# Predicted determinants of binding to an integrase zinc-binding domain-containing protein

The target was the integrase zinc-binding domain-containing protein from *Elysia crispata*, possibly a single domain of it: MPVSAADIAAETKKDPTLAGVLQFTQNGWPSYVDEENLKPYFQRKEELTVESGVLQWGLRVIIPQKFRQRMLQELYENHQGMNKTKAIARSYVYWPNLDRDIETYGKRM

The starting design was a 67-residue minibinder: MEELEELKRELKEAEDLDTALEIVEEAEEVAEEIIEEDPELAKEVRSILFKIIILLLYFIFYKKKKR

The two are predicted to dock like this:
Amino acid sequence: MPVSAADIAAETKKDPTLAGVLQFTQNGWPSYVDEENLKPYFQRKEELTVESGVLQWGLRVIIPQKFRQRMLQELYENHQGMNKTKAIARSYVYWPNLDRDIETYGKRM
Amino acid sequence: MEELEELKRELKEAEDLDTALEIVEEAEEVAEEIIEEDPELAKEVRSILFKIIILLLYFIFYKKKKR
């Protein structure tokens, strides 16, 4: 099943953390956030954008939780080695602790 | 702008991930040049570049050929 911009947008609205990030990015962020899950996005708030319901940090597409494991699986199956996978992911996707998740996934293979 | 649309078409036809990544890297460079020459196009250019990046993500999920 293809992952389209519409699929990412729909899942972004359902993701408990990203739904809040989406709302704040479109409507304005508060002066501070207490929720730990929001802090990585709050730190980057000046660089967050929304395109067609999809969050981006710069050019990187922010991937909802539901799709993250499959993204890692596909990256590793299409390319060898942890360093190449990190380079691709860092260039085009983002989520908090992305590098750690890439490393953790690679050790479990 | 036509250059970005052509790169998008080339990405749809890419046969492997390395080729797809090269196309996206070129699209980023072309987008930067367009915005530098005409900053008023930045919104339109970013919209097209977003679609190109989405196609790359689609490639990762579905064109991971192939055996």

All structures and all changes in binding reported here were computed with a structure prediction model; nothing was measured in the laboratory.

## 1. L57D

In the L57D variant, predicted recognition of the target was far poorer than in the starting design, which remained the current lead. Leu57 lies on the binder's third helix, where it packed against the target's Val61. With Asp57 the model settled on no reliable placement, so no new contacts can be described. A likely reason is that a negatively charged side chain is poorly suited to a site where the binder had met an aliphatic valine.

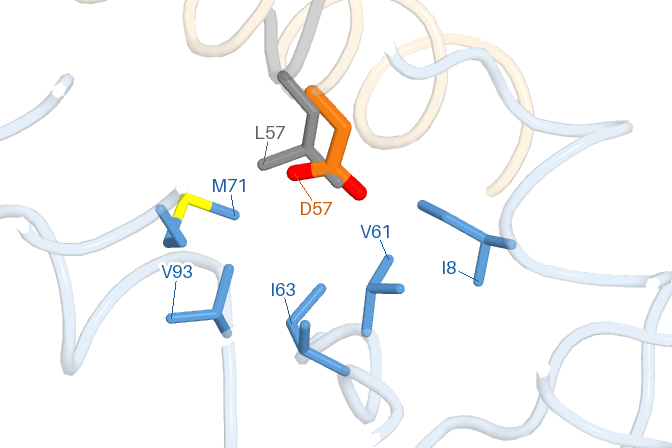
Close-up of L57D, with the old side chain in gray, the new one in orange and target residues including Ile8, Val61 and Val93 in blue. The close-ups each come from a single predicted structure, whose polar contacts are dashed; only those that persist from model to model count as bonds in the text.

## 2. E28Q/R46S/F61S

Introducing E28Q/R46S/F61S gave looser predicted binding, and the current lead was kept. Glu28, on helix 2, had hydrogen-bonded to the target's Tyr92 and packed on it. Phe61, on helix 3, had packed on the target's Val3, Arg70 and Met71, whereas Arg46 had no steady partner. The variant's pose was too uncertain to show what replaced these contacts. Serine is much smaller than phenylalanine and has no ring, so lost packing at position 61 may have contributed, but the three mutations were not separated.

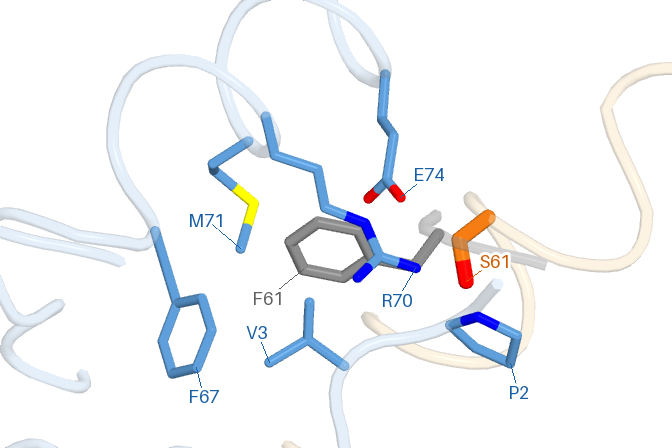
Close-up of F61S, with the target's Val3, Phe67, Arg70 and Met71 among the residues drawn.

## 3. K64T

K64T probably left the binder holding the target about as tightly as before, by the model's estimate, and it was not carried forward. Position 64 is in the loop after helix 3. Lys64 had only a marginal contact with the target's Glu74, while Thr64 formed a hydrogen bond to the target's Asn78 and packed against it. The new contact brought no clear predicted gain, perhaps because this site lies at the margin of the interface.

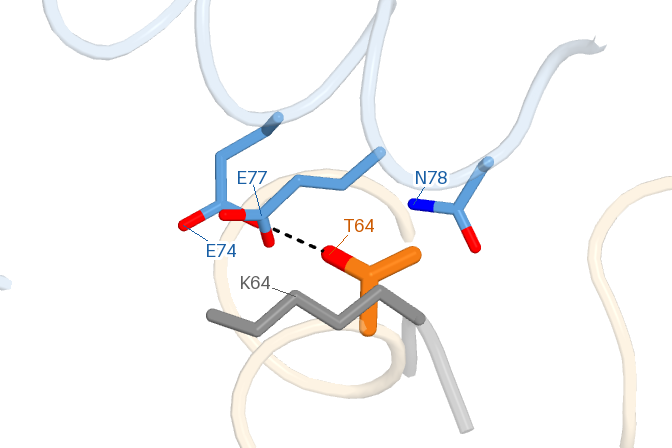
Close-up of K64T beside the target's Glu74, Glu77 and Asn78.

## 4. S47H/I54M

The interaction between the target and the S47H/I54M variant benefited, according to the model, and this variant became the current lead. Both positions are on helix 3. Ser47 had come only loosely near the target's Glu51; His47 hydrogen-bonded to it. Ile54 had packed on the target's Ala5, and Met54 reached Ile8 and Val61 as well. Leu57 also gained packing on Val93. The longer, flexible methionine plausibly covered more of this nonpolar surface, although the contribution of each mutation remains unknown.

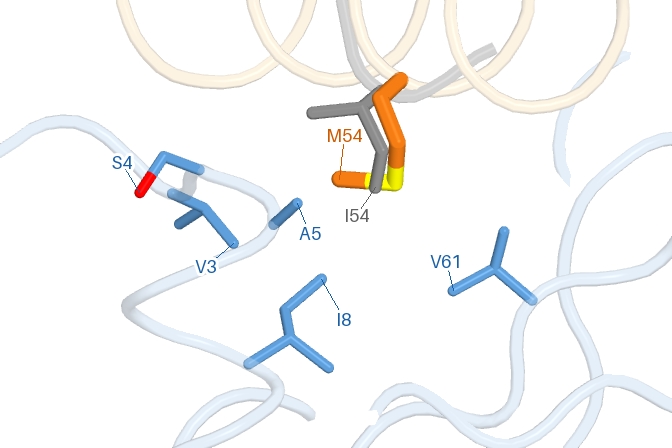
Close-up of I54M, with the target's Ala5, Ile8 and Val61 among the residues drawn.

## 5. E25K

According to the prediction, the E25K variant bound the target about as well as the current lead, which was retained. Glu25, on helix 2, had touched the target's Tyr92 only lightly, and Lys25 did the same. The mutation reversed the charge, yet neither side chain made a firm contact, which probably explains why the change mattered so little.

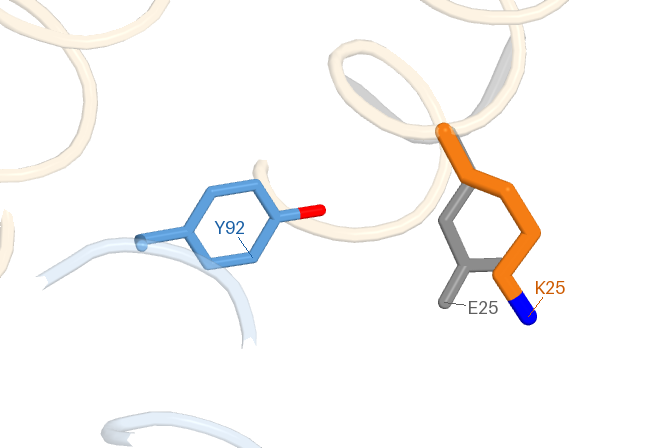
Close-up of E25K near the target's Tyr92.

## 6. V24Y

In the V24Y variant, recognition of the target was predicted to be about equal to that of the current lead, and the mutation was not adopted. Val24, on helix 2, packed on the target's Tyr92, as did the larger, aromatic Tyr24. Around it, the binder's Leu57 and Ile60 gained packing on Tyr92 and Phe61 gained packing on Leu75. In exchange, Glu28 lost its hydrogen bond to Tyr92, Met54 its packing on Val61, and Ile60 its packing on Leu75. These gains and losses may have roughly cancelled.

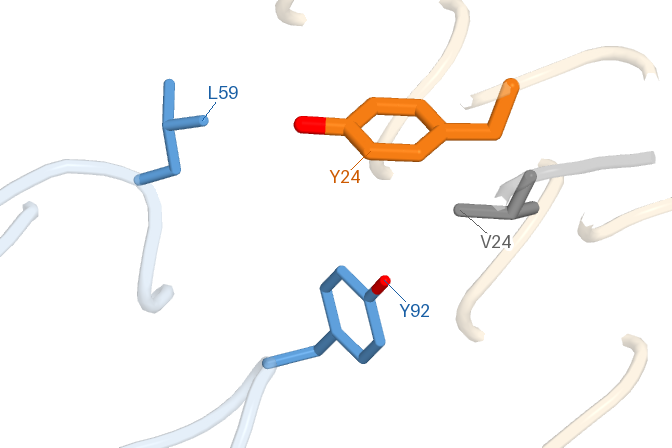
Close-up of V24Y with the target's Leu59 and Tyr92.

## 7. I60L

Introducing I60L gave essentially steady predicted binding, and the current lead stayed in place. Ile60, on helix 3, had packed on the target's Leu75. Leu60 packed on Ile88 instead, and its backbone hydrogen-bonded to the target's His79. Nearby, Phe61 gained packing on Leu75 but lost it on Val3 and Arg70. Leucine and isoleucine are similar in size and equally nonpolar, which fits the small effect.

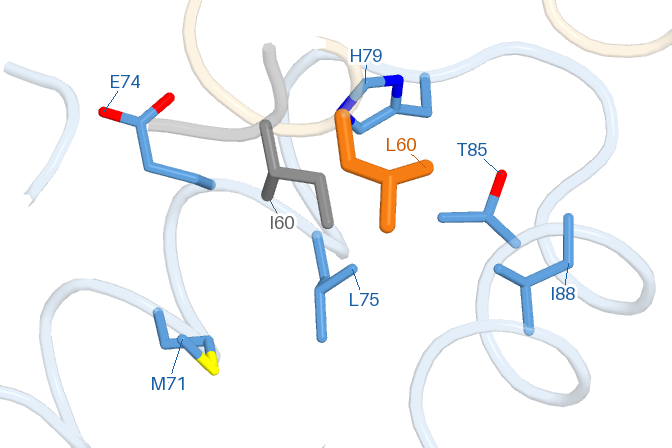
Close-up of I60L among the target's Leu75, His79 and Ile88.

## 8. D18K/Y58E/Y62N

D18K/Y58E/Y62N probably left the binder holding the target more tightly, in the model's estimate, and the variant became the current lead. On helix 2, Asp18 had formed a salt bridge with the target's Lys84; Lys18 had no steady partner. On helix 3, Tyr58 had packed on Pro2, while Glu58 packed on Ser4 and its side chain hydrogen-bonded to the backbone of Ala5. Tyr62 had packed on Met1 and Pro2; Asn62 kept Pro2 and hydrogen-bonded to the backbone of Val3. Phe61 also gained packing on Phe67 and a backbone hydrogen bond to Arg70. The improvement may reflect these smaller polar side chains pairing with the target's exposed backbone, but the mutations were tested only together.

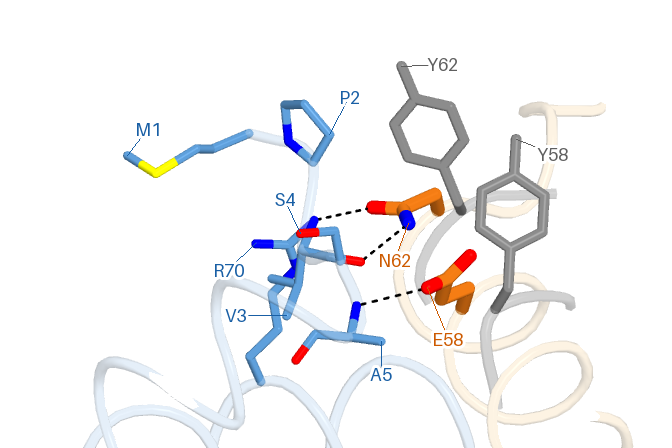
Close-up of Y58E and Y62N along the target's Met1 to Ala5 segment, with Arg70.

## 9. I60D

The interaction between the target and the I60D variant suffered, according to the model, so the current lead was unchanged. Ile60 had packed on the target's Leu75. In the new model the binder shifted, leaving Asp60 with only a weak contact to Pro2. Phe61 lost its packing on Val3 and Phe67 and its backbone hydrogen bond to Arg70. A charged aspartate could not replace the nonpolar contact with Leu75, which probably contributed to the poorer result.

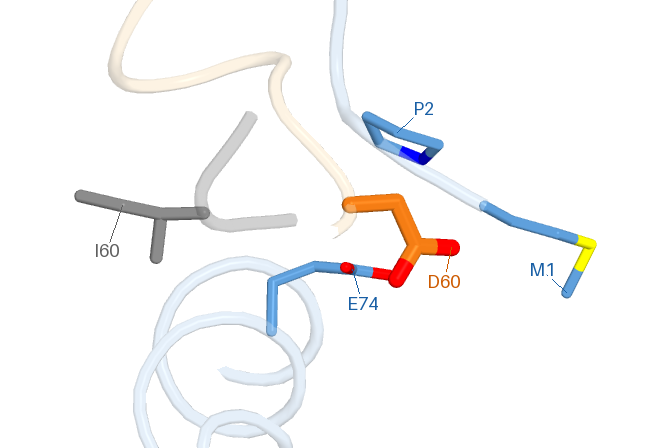
Close-up of I60D, the old binder laid onto the new pose, with the target's Met1, Pro2 and Glu74.

## 10. F50K/I60H

According to the prediction, the F50K/I60H variant bound the target worse than the current lead, which was retained. Phe50, on helix 3, had packed on the target's Glu51, Val54 and Gln56. Lys50 packed on Gln56 and Leu59 and hydrogen-bonded to Thr49. At position 60, packing on Leu75 gave way to packing on Met71 and a hydrogen bond to His79. Glu28 also lost its hydrogen bond to Tyr92. Lysine lacks the aromatic surface of phenylalanine, a plausible cost, though the effects of the two mutations cannot be separated.

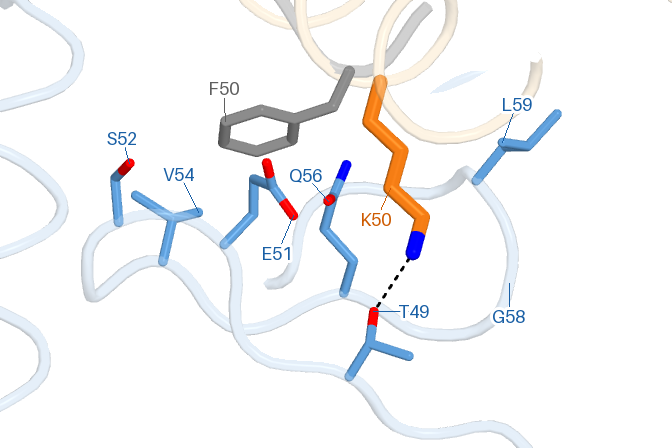
Close-up of F50K, with the target's Thr49, Glu51, Val54, Gln56 and Leu59 among the residues drawn.

## 11. L17E/E58Y/N62Y

In the L17E/E58Y/N62Y variant, predicted recognition of the target was poorer than in the current lead, which was kept. Leu17, on helix 2, had packed on the target's Asn78; Glu17 made only slight contacts there. Tyr58 lost Glu58's packing on Ser4 and hydrogen bond to the backbone of Ala5, keeping a faint contact with Pro2. Tyr62 packed on Met1 and Pro2 and hydrogen-bonded to the backbone of Met1. Positions 58 and 62 thus returned to their starting residues. The lost polar pairing at position 58 may have mattered, but L17E was a further change.

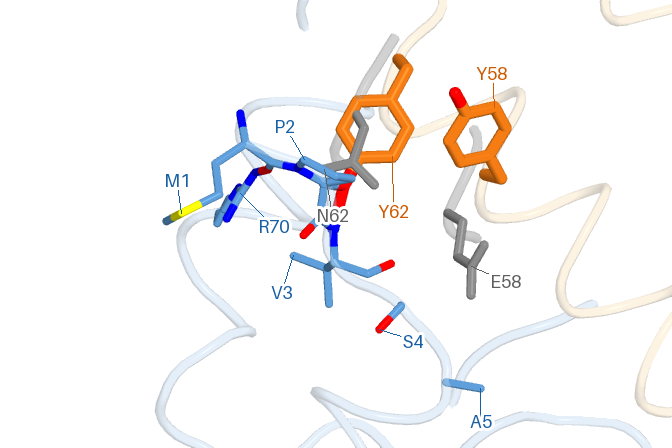
Close-up of E58Y and N62Y beside the target's Met1, Pro2, Ser4 and Ala5.

## 12. L57I

Introducing L57I gave tighter predicted binding, and the variant became the current lead. Leu57 had packed on the target's Val61 and Val93; Ile57 kept only Val61. The contacts therefore do not explain the improvement. One possibility is that the branched side chain suited this part of helix 3 better, but the model does not show this directly.

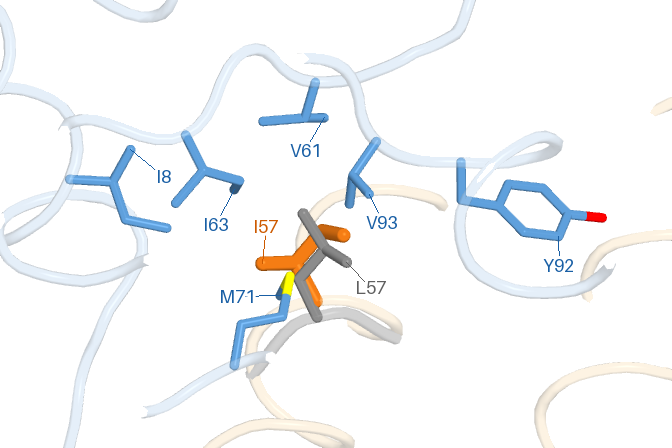
Close-up of L57I with the target's Val61, Tyr92 and Val93 among the residues drawn.

## 13. I60Y

I60Y probably left the binder holding the target about as tightly as the current lead, by prediction, and was not carried forward. Ile60 had packed on Leu75 alone, while Tyr60 packed on the target's Met71, Glu74, Leu75 and His79 and hydrogen-bonded to His79. Against this, Glu28 lost both its hydrogen bond to Tyr92 and its packing there. The larger tyrosine's local gains were probably offset by that loss.

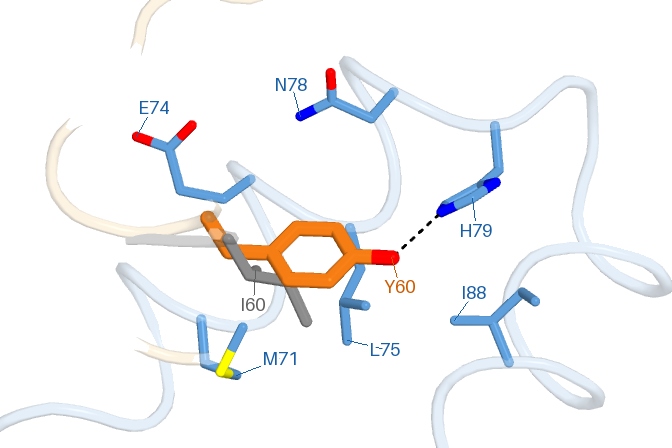
Close-up of I60Y among the target's Met71, Glu74, Leu75 and His79.

## 14. E28S/M54E/K63R

The interaction between the target and the E28S/M54E/K63R variant suffered greatly in the prediction, and the current lead stood. Glu28 had packed on the target's Leu59 and Tyr92 and hydrogen-bonded to Tyr92; Ser28 had no steady contact. Met54 had packed on Ala5 and Val61, whereas Glu54 only grazed its neighbors. In the loop, Arg63 gained a salt bridge with the target's Glu77. That gain did not compensate, plausibly because a charged glutamate cannot replace methionine's nonpolar packing, although the shares of the mutations are unknown.

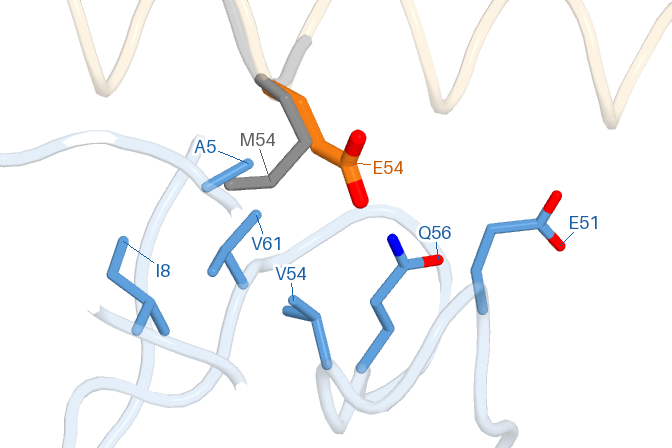
Close-up of M54E with the target's Ala5, Glu51, Val54 and Val61 among the residues drawn.

## 15. L49Y/E58I

According to the prediction, the L49Y/E58I variant bound the target worse than the current lead, which was retained. On helix 3, both Leu49 and Tyr49 packed on the target's Leu59. Ile58 still packed on Ser4, but could not form Glu58's side-chain hydrogen bond to the backbone of Ala5. Glu28 also lost its contacts with Tyr92, and Ile53 its packing on Leu59. The missing polar group at position 58 is one plausible cause, not an isolated one.

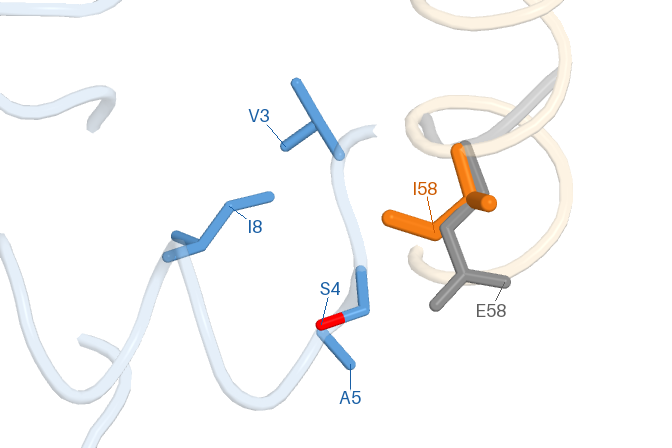
Close-up of E58I beside the target's Val3, Ser4, Ala5 and Ile8.

## 16. E28M/L56I/I57L

In the E28M/L56I/I57L variant, predicted recognition of the target was far poorer than in the current lead, which did not change. Met28 still packed on the target's Leu59 and Tyr92 but lost the hydrogen bond to Tyr92, since its side chain carries no charged or strongly polar group. On helix 3, Ile56 made weaker contact with Tyr92 than Leu56 had. Leu57 regained Val93 while keeping Val61. Reversing L57I, which had helped alone, may account for part of the loss; the rest cannot be assigned.

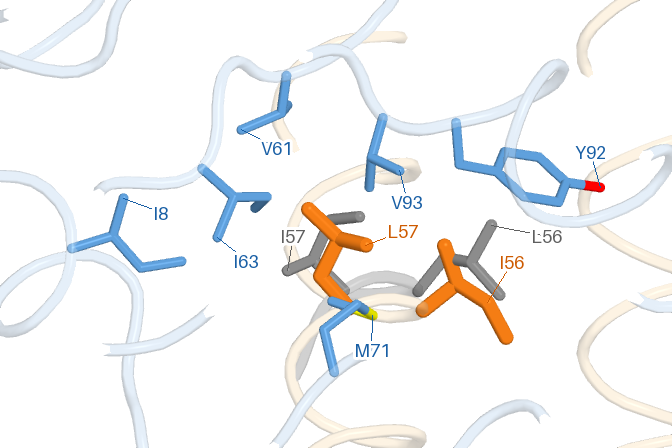
Close-up of L56I and I57L with the target's Val61, Tyr92 and Val93 among the residues drawn.

## 17. E25D/F50L/K65Q

Introducing E25D/F50L/K65Q gave looser predicted binding, so the current lead was retained. Leu50 packed on the target's Leu59, no longer on Glu51, Val54 and Gln56 as Phe50 had. Asp25 lost a faint contact with Tyr92, and Gln65 touched Asn78 as lightly as Lys65 had. Elsewhere, Glu28 lost its contacts with Tyr92 and His47 its hydrogen bond to Glu51. Leucine's smaller, nonaromatic side chain may explain part of the loss, though the mutations came together.

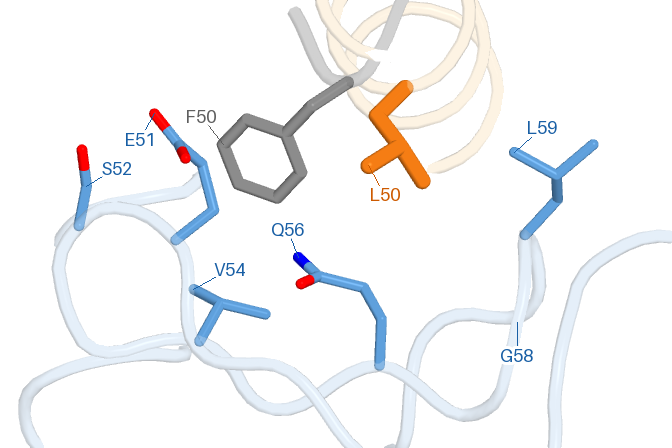
Close-up of F50L with the target's Glu51, Val54, Gln56 and Leu59 among the residues drawn.

The best design overall was therefore the L57I variant, which also carried S47H, I54M, D18K, Y58E and Y62N. It was predicted to bind far better than the starting design: MEELEELKRELKEAEDLKTALEIVEEAEEVAEEIIEEDPELAKEVRHILFKIIMLLIEFIFNKKKKR

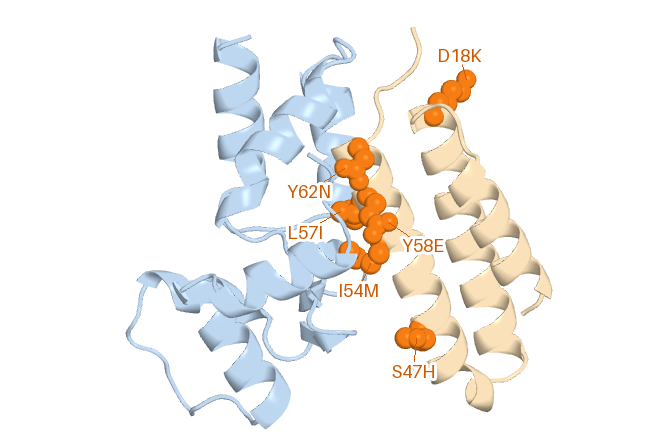
The whole final complex, with the target in pale blue, the binder in pale orange and the side chains that differ from the start as orange spheres.

## What this target wants from a binder

The predictions favor a nonpolar face on helix 3. Position 57 is the clearest case: isoleucine surpassed leucine, and aspartate was very damaging. Position 60 accepted isoleucine, leucine or tyrosine about equally, but not aspartate; histidine appeared only in a poorer pair. Phenylalanine is the best supported choice at positions 50 and 61, and methionine at 54, though their replacements were always tested alongside other mutations.

Beside the target's first residues, Glu58 and Asn62 are favored for their hydrogen bonds to the backbone of Ala5 and Val3. This too rests on combined mutations. His47, facing Glu51, arrived together with Met54 and shares its credit.

On helix 2, Glu28 is worth keeping for its contacts with Tyr92: every variant that replaced it was predicted to be worse, but never by that mutation alone. Positions 24, 25 and 64 tolerated the single mutations tried, so they offer room for change but little expected gain.

Above all, the predictions advise against placing acidic side chains where the binder meets Val61 or Leu75, and against judging a mutation by its new contacts alone, since several variants gained contacts without any predicted benefit.